# Fitting a minibinder to a Paramecium Tim10/DDP family zinc finger protein

A tyrosine, offering both an aromatic face and a hydrogen-bonding hydroxyl, stood out in the largely helical site on the target, a Tim10/DDP family zinc finger protein from Paramecium. A 64-residue minibinder was edited against this site. Every structure and outcome below came from computation, not from measurement in an assay.

Target sequence: MQNNNNNNLNFEFSKDTNNLNKKLQGFYRQKDQKFDHFFDELTTEYKLFKKLTHECQMGCFGTTDFNRKQSDACARQCLDPYLYIRKSIGDKIGQCDHQFQQQESKCMSSTDMDQCYSNLISQLGVCLQQHTQFAKDQYKSVLQHFLKK

Starting binder sequence: MSFFMFLDDEELEEMLEEILDRMKPAVELRKRVKREGLPEEALKTGLKEIFPDPEDAEFVYERL

Co-folded model of the target and the binder:
Amino acid sequence: MQNNNNNNLNFEFSKDTNNLNKKLQGFYRQKDQKFDHFFDELTTEYKLFKKLTHECQMGCFGTTDFNRKQSDACARQCLDPYLYIRKSIGDKIGQCDHQFQQQESKCMSSTDMDQCYSNLISQLGVCLQQHTQFAKDQYKSVLQHFLKK
Amino acid sequence: MSFFMFLDDEELEEMLEEILDRMKPAVELRKRVKREGLPEEALKTGLKEIFPDPEDAEFVYERL
């Protein structure tokens, strides 16, 4: 009797824990999808930027002589625009992620966890969308640098 | 830390090392083609073997 009750209690506790973990995984997947959407809207800009960065690095090699130290230094300088973009866009989307995290504990104690997380994820999407044009403008500014010799 | 399209510092270093490893034999190939008077097709073919990405091979061919 007592062992069966302990086994049933342990089964019920494990099932409830698994259900909560499954819900949280679902919410975090939806959160990740909002970031994926933001970057999907930038795919064209990112692909061109990556191609031009790669070509900048290949262009650091002379036609007559290979000098590893000079070519490595040149190729590293080709990364300066990328590092700028990573920081500037990263700071903006990091603000959106921070706002989400600040309010997340409210959802863990909410009477309607699903609706609470749905609202936070929607707010995250709006926050990211507000930065999409800024991100495109940052890529355009850097692409003009690569295109202007 | 990020699941996005940003490369971390280790990935950037790997990209730099790959470029160094491919450009050395590319430059040596061009020198050999010029020295031995080989046709341009020899350069094109050799660059396609060095660079898996055909756009890279074409870019290097036009620059070398």

At the start, the binder's N-terminal loop lay against target F35, F39, Y46 and Y82. Its first helix ran from target R86 past R76 and F61 to the loop around T63, while its third helix met target H54, E55 and M58. Each design was made from the best design so far, and edits were carried forward only when predicted binding improved.

## 1. Position 7

When L to F at position 7 was applied to the binder, predicted binding went down. This loop residue kept its backbone hydrogen bonds to target Y82 and R86 but stopped resting against Y82. Binder F4 and M5 also lost contacts, suggesting that the larger ring disturbed the loop.

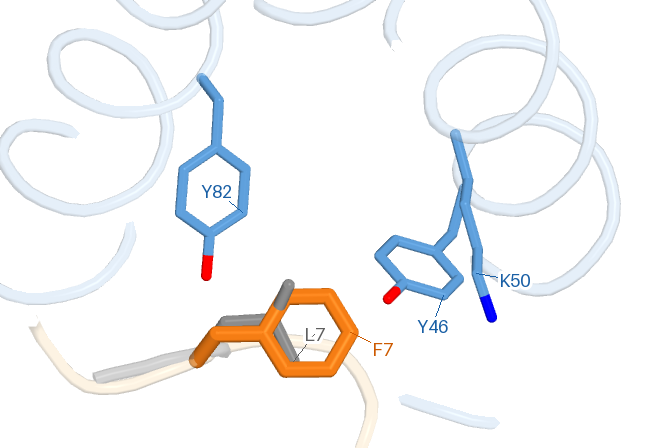
L to F at position 7, with the old side chain gray, the new one orange, and target Y46, K50 and Y82 blue. These views use one predicted model apiece and draw its polar contacts as dashes; the description keeps to bonds found in a majority of the models.

## 2. Position 17

Of the starting design and the variant with E to S at position 17, neither was predicted to be the better binder. Neither side chain made a lasting target contact from this first-helix position, which probably made the charge dispensable.

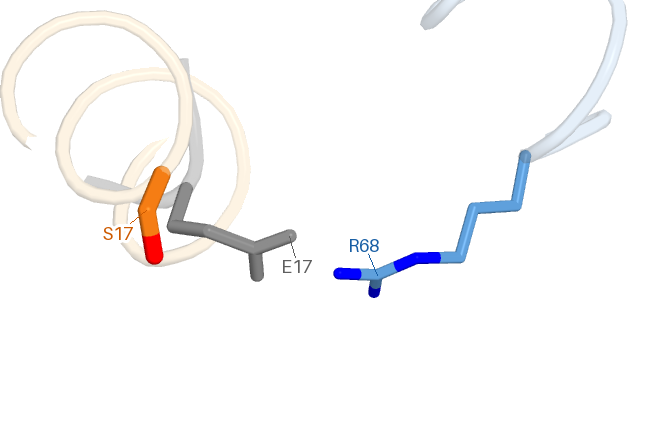
E to S at position 17, shown with target R68.

## 3. Position 16

Versus the best design so far, L to E at position 16 was predicted to bind far worse. The leucine had nestled against target A75 and R76, whereas the variant could not be placed reliably. Burying a carboxylate there probably cost more than the nearby arginine could repay.

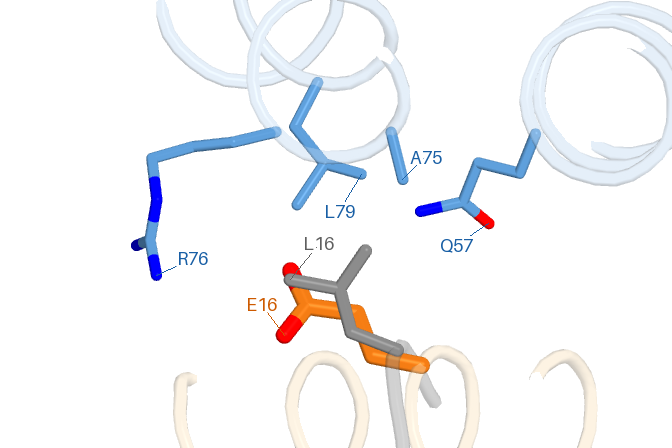
L to E at position 16, shown with target Q57, A75, R76 and L79.

## 4. Position 20

The design with L to V at position 20 seemed, in the model, to bind about as strongly as the best so far. Valine preserved the first helix's contact with target F61 and added R68, although binder F4 and M5 lost contacts. A smaller hydrophobic residue appeared adequate, but leucine stayed.

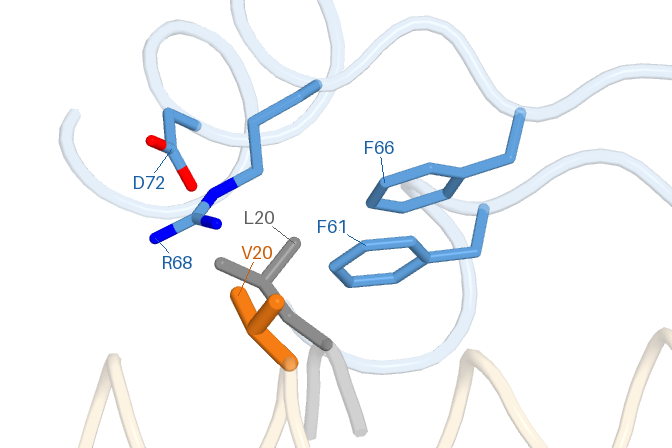
L to V at position 20, shown with target F61, F66, R68 and D72.

## 5. Position 19

When I to L at position 19 was applied, predicted binding went up, and the edit was kept. Isoleucine had touched target H54 and Q57; leucine met Q57, M58 and F61. Binder M15 also gained target L79, and binder L20 gained target R68 and S71, despite some losses in the binder's loop. Moving the side-chain branch away from the backbone may have seated the first helix better.

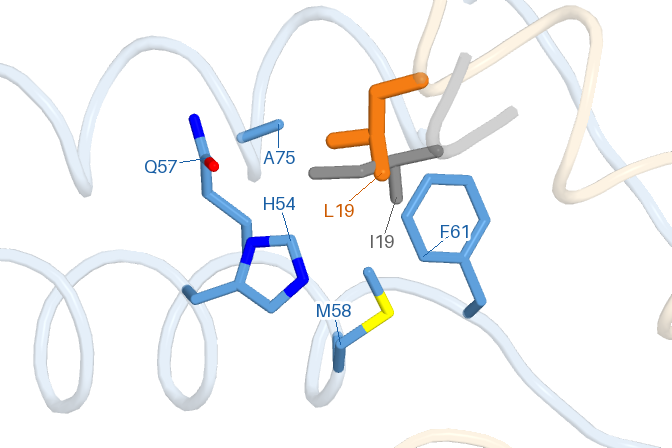
I to L at position 19, shown with target H54, Q57, M58 and F61.

## 6. Positions 24, 27, 56 and 59

This design combined K to I at position 24, V to N at position 27, D to S at position 56 and F to R at position 59. Of the two, the best design so far was by far the better predicted binder.

Binder K24 and V27 had touched target F66 and T63, respectively. In the third helix, D56 had hydrogen-bonded to target H54, and F59 had covered target H54, E55 and M58. The variant had no dependable placement, and no single edit could be blamed.

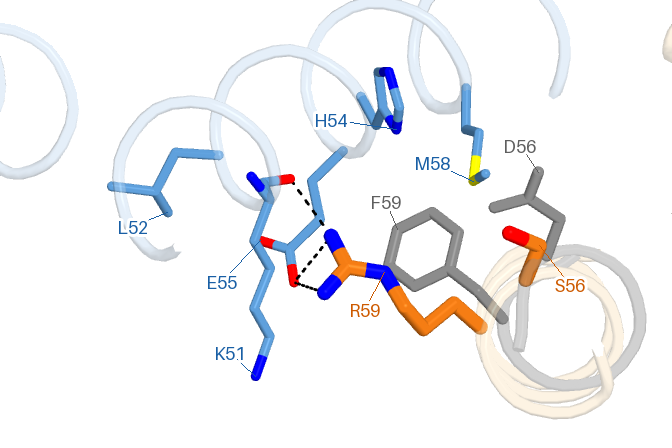
F to R at position 59 and D to S at position 56, shown with target H54, E55 and M58.

## 7. Position 13

Compared with the best design so far, E to T at position 13 was expected to bind far worse. A salt bridge to target R76 dwindled to a glancing touch, and binder M15 and L16 lost target L79. Short, neutral threonine could not replace a charge pair that probably anchored the first helix.

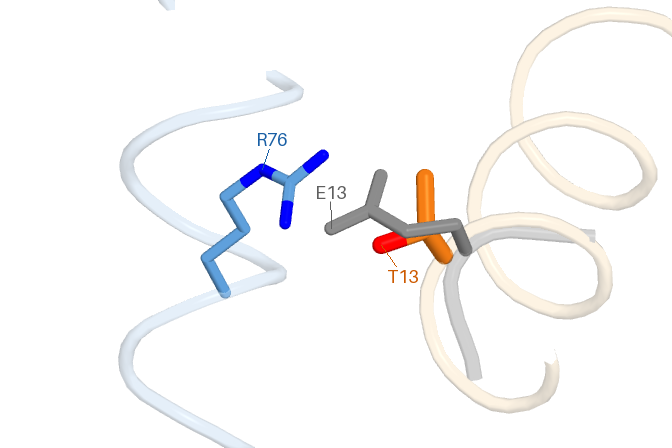
E to T at position 13, shown with target R76.

## 8. Position 24

With K to E at position 24, the modelled binder seemed to hold the target more strongly than the best design so far, and the edit was carried forward. Both side chains lay against target F66, so direct contacts did not explain the gain, although an acid plausibly suited nearby target R68 better. Elsewhere, binder F4 reached target Y46, and the backbone of binder F6 bonded to target Y82.

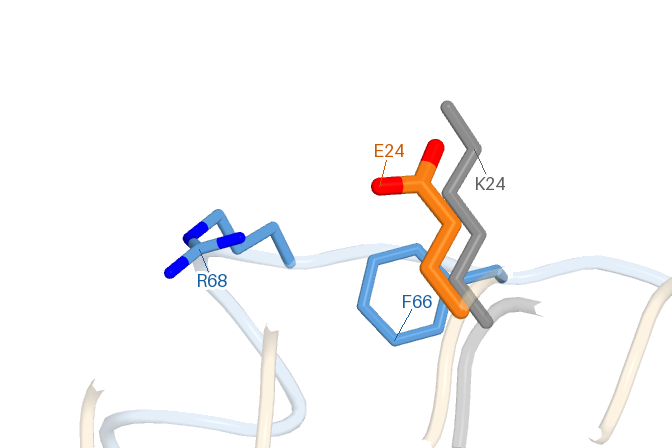
K to E at position 24, shown with target F66 and R68.

## 9. Position 5

When M to F at position 5 was applied, predicted binding stayed flat. Methionine by now had no consistent partner, whereas phenylalanine met target F39 and made a backbone hydrogen bond to Y82. Binder R63, meanwhile, no longer rested on target E55. The new loop contacts brought no net benefit, and the edit was set aside.

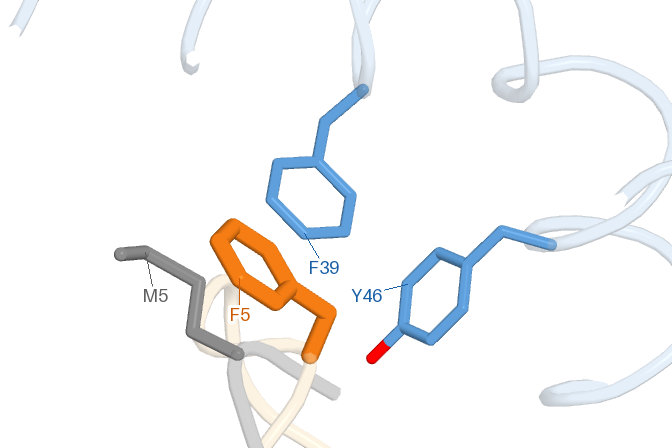
M to F at position 5, shown with target F39 and Y46.

## 10. Position 12

Between the best design so far and the variant with L to R at position 12, the prediction strongly favored the former. Leucine had leaned on target Y82. Arginine instead lay along target L79 and L83 with its charge close to R76, so repulsion probably compounded the loss of hydrophobic contact with the tyrosine.

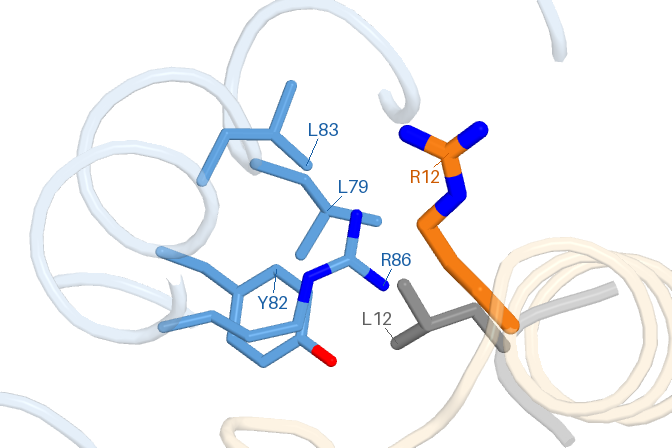
L to R at position 12, shown with target L79, Y82, L83 and R86.

## 11. Positions 6, 19, 20 and 36

The edits were F to D at position 6, L to I at position 19, L to A at position 20 and E to R at position 36. Versus the best design so far, the variant was predicted to bind worse.

Binder F6 had contacted target F39, R86, G90 and I93, a largely nonpolar patch that aspartate did not engage. Binder A20 retained only target F61, while isoleucine added target H54 and M58, and position 36 stayed off the interface. The binder shifted, losing the bonds from its L7 and D9 to target R86. Removing the aromatic ring was a plausible cause but was not tested alone.

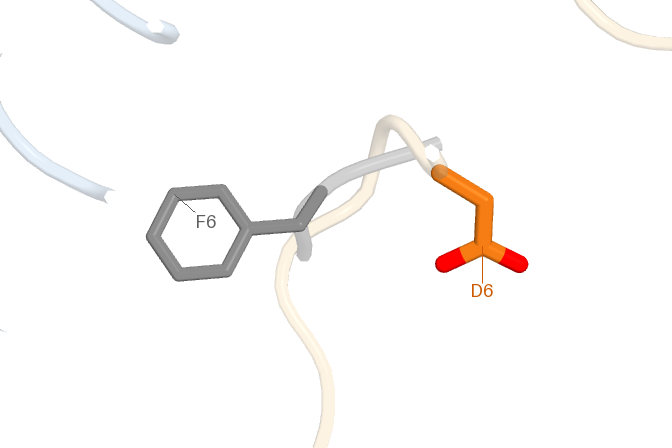
F to D at position 6, with the old binder laid onto the new pose and no target residue close enough to draw.

## 12. Positions 7, 16, 17 and 23

This design carried L to I at position 7, L to G at position 16, E to S at position 17 and M to K at position 23. It seemed from the prediction to bind far less strongly than the best design so far.

No trustworthy bound arrangement emerged. Glycine removed a side chain that had covered target A75, R76 and L79, and it also tends to destabilize helices. Lysine brought charge where methionine had met nonpolar target M58 and F61. Either could have contributed.

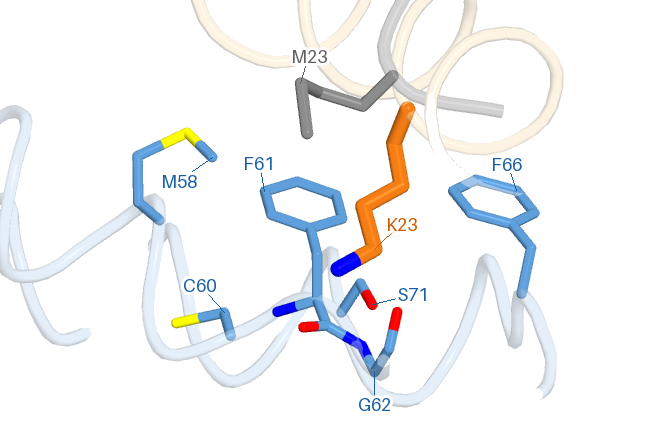
M to K at position 23, with the variant laid onto the earlier design's pose beside target M58, C60, F61 and F66.

## 13. Positions 7, 24, 27 and 59

When L to E at position 7, E to H at position 24, V to L at position 27 and F to D at position 59 were applied, computed binding went down.

The binder moved, its H24 trading target F66 for R68 and a hydrogen bond to D72, and its L27 settling on target F61. However, binder E7 lost the backbone bonds to target Y82 and R86, and binder D59 only grazed target M58 where phenylalanine had covered H54 and E55. Together, the losses apparently outweighed the gains.

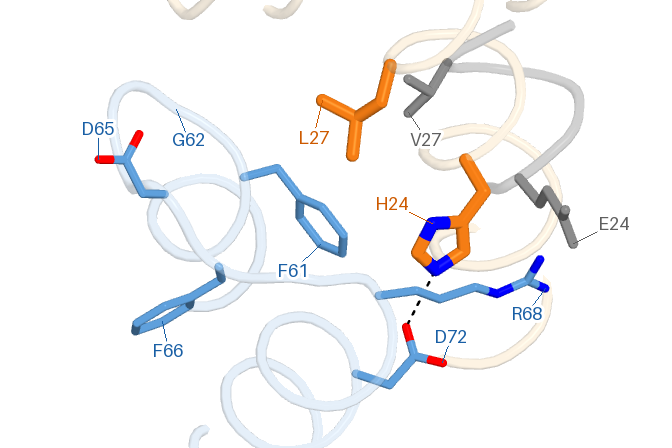
E to H at position 24 and V to L at position 27, shown with target F61, F66, R68 and D72.

## 14. Position 63

Of the best design so far and the variant with R to V at position 63, the better predicted binder was the former. This third-helix arginine had formed a salt bridge with target E55 and lain against M58, whereas valine merely brushed M58 and G59. Its reach and charge pairing were probably worth more than relief from repulsion by nearby target K51.

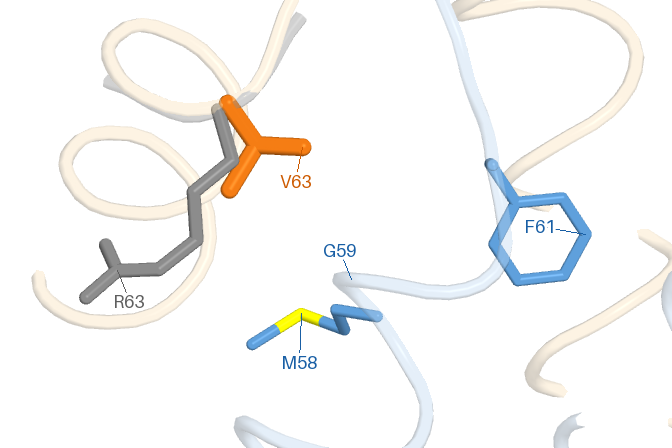
R to V at position 63, with the old binder laid onto the new pose beside target M58, G59 and F61.

## 15. Positions 3, 20, 31 and 59

The edits were F to I at position 3, L to Q at position 20, K to E at position 31 and F to V at position 59. Against the best design so far, the variant was computed to bind far worse.

Binder position 3 lost target Y46, position 20 kept only target F61, and position 59 exchanged target H54 for M58. Reversing the charge at position 31 removed a salt bridge to target D65 and a hydrogen bond to the T64 backbone. An acid probably suited that loop poorly, though its share of the loss was unknown.

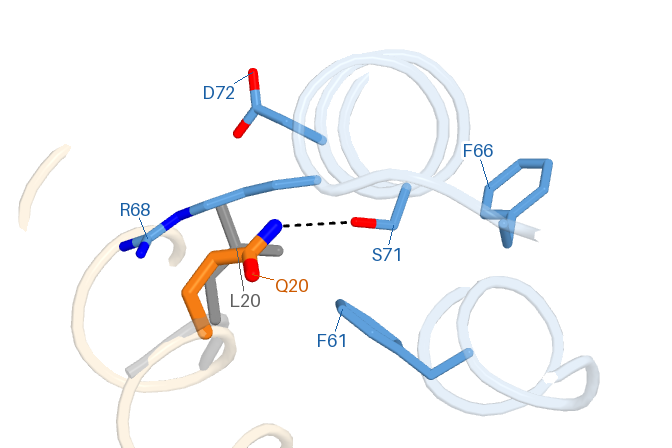
L to Q at position 20, shown with target F61, R68, S71 and D72.

## 16. Positions 4, 8, 20 and 27

This design combined F to M at position 4, D to W at position 8, L to Y at position 20 and V to N at position 27. In the model, it seemed to bind less strongly than the best design so far.

Binder F4 had contacted target Y46, F49, K50 and Y82, but methionine only skimmed Y46. Tryptophan, like the aspartate before it, hardly reached target R86. Binder Y20 kept target F61 and R68 but lost S71 and D72, while binder N27 bonded to the backbone of target F61. The whole binder shifted, obscuring individual effects.

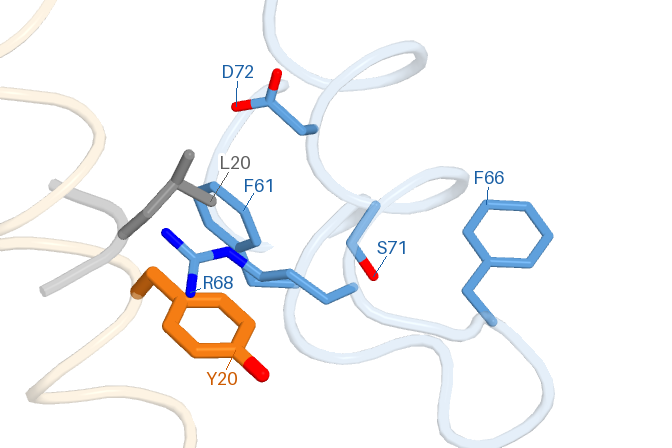
L to Y at position 20, shown with target F61, R68, S71 and D72.

## 17. Position 9

When D to P at position 9 was applied, expected binding went down. Proline lost the salt bridge to target R86 and found no replacement, and binder F4, F6 and M15 also lost contacts. New contacts around target T63, D65 and F66 apparently did not compensate for releasing the start of the first helix.

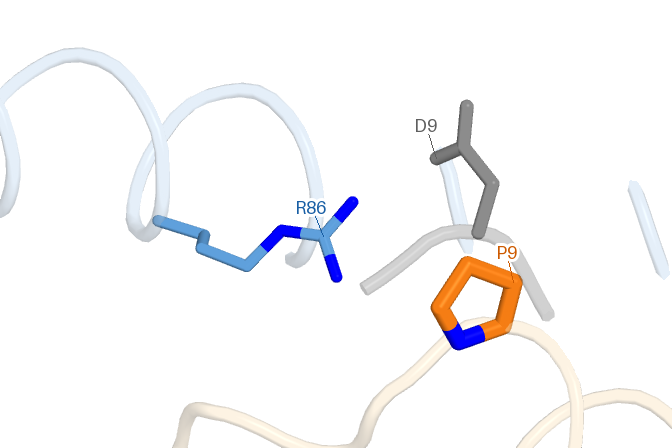
D to P at position 9, shown with target R86.

## 18. Positions 5, 23, 27 and 33

The edits were M to F at position 5, M to F at position 23, V to S at position 27 and V to A at position 33. Of this variant and the best design so far, the better predicted binder was the variant, and all its edits were kept.

Binder F23 retained target M58 and F61 and added C60 and F66, a setting suited to an aromatic ring. Binder S27 hydrogen-bonded to the backbone of target F66, where valine had only grazed F61 and G62. Binder F5 engaged target F39, Y46 and Y82, while position 33 remained off the interface. Because the position 5 edit had been neutral alone, the gain probably involved positions 23 or 27, but neither was isolated.

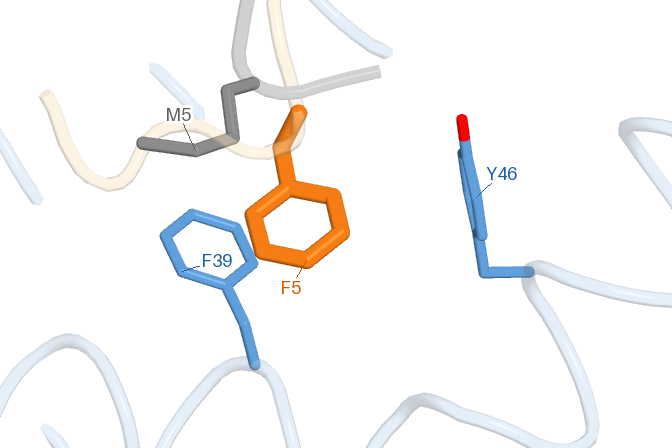
M to F at position 5, shown with target F39 and Y46.

## The resulting binder and the target's preferences

Design 18 was the best overall, with a confidently modelled interface and far better predicted binding than the start. It carried its own four edits together with I to L at position 19 and K to E at position 24.

Final binder sequence: MSFFFFLDDEELEEMLEELLDRFEPASELRKRAKREGLPEEALKTGLKEIFPDPEDAEFVYERL

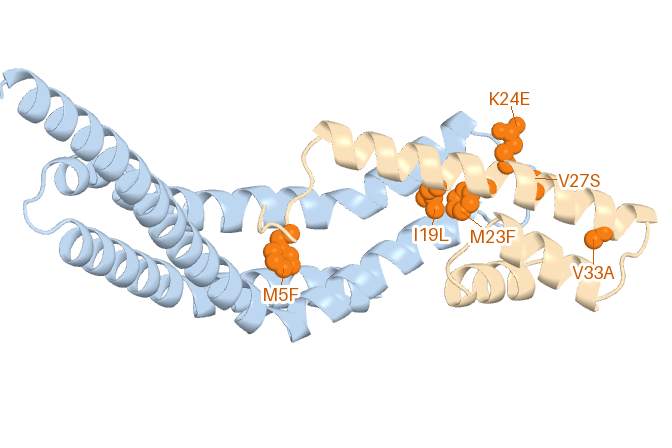
The whole final complex, with the target pale blue, the binder pale orange and side chains that differ from the start as orange spheres.

The predictions favored a long binder helix with a hydrophobic face: leucine at position 12 against target Y82, at 16 against target A75, R76 and L79, and at 19 beside target Q57. Position 20 accepted leucine or valine. Complementary charges flanked this face, with binder D9, E13 and E24 pairing with target R86, R76 and R68, respectively. On the third helix, arginine was preferred to valine at position 63, near target E55.

In the binder's loop, the predictions favored leucine over phenylalanine at position 7, whose backbone bonded to target Y82 and R86. Combined edits gave less certain support to phenylalanine at binder position 6 against target F39 and at positions 23 and 59 around target M58, as well as to binder S27 and K31 along the target's loop. The models disfavored charge at binder positions 12 and 16, removal of the acids at 9 and 13, and combinations that replaced interface phenylalanines with charged or smaller residues.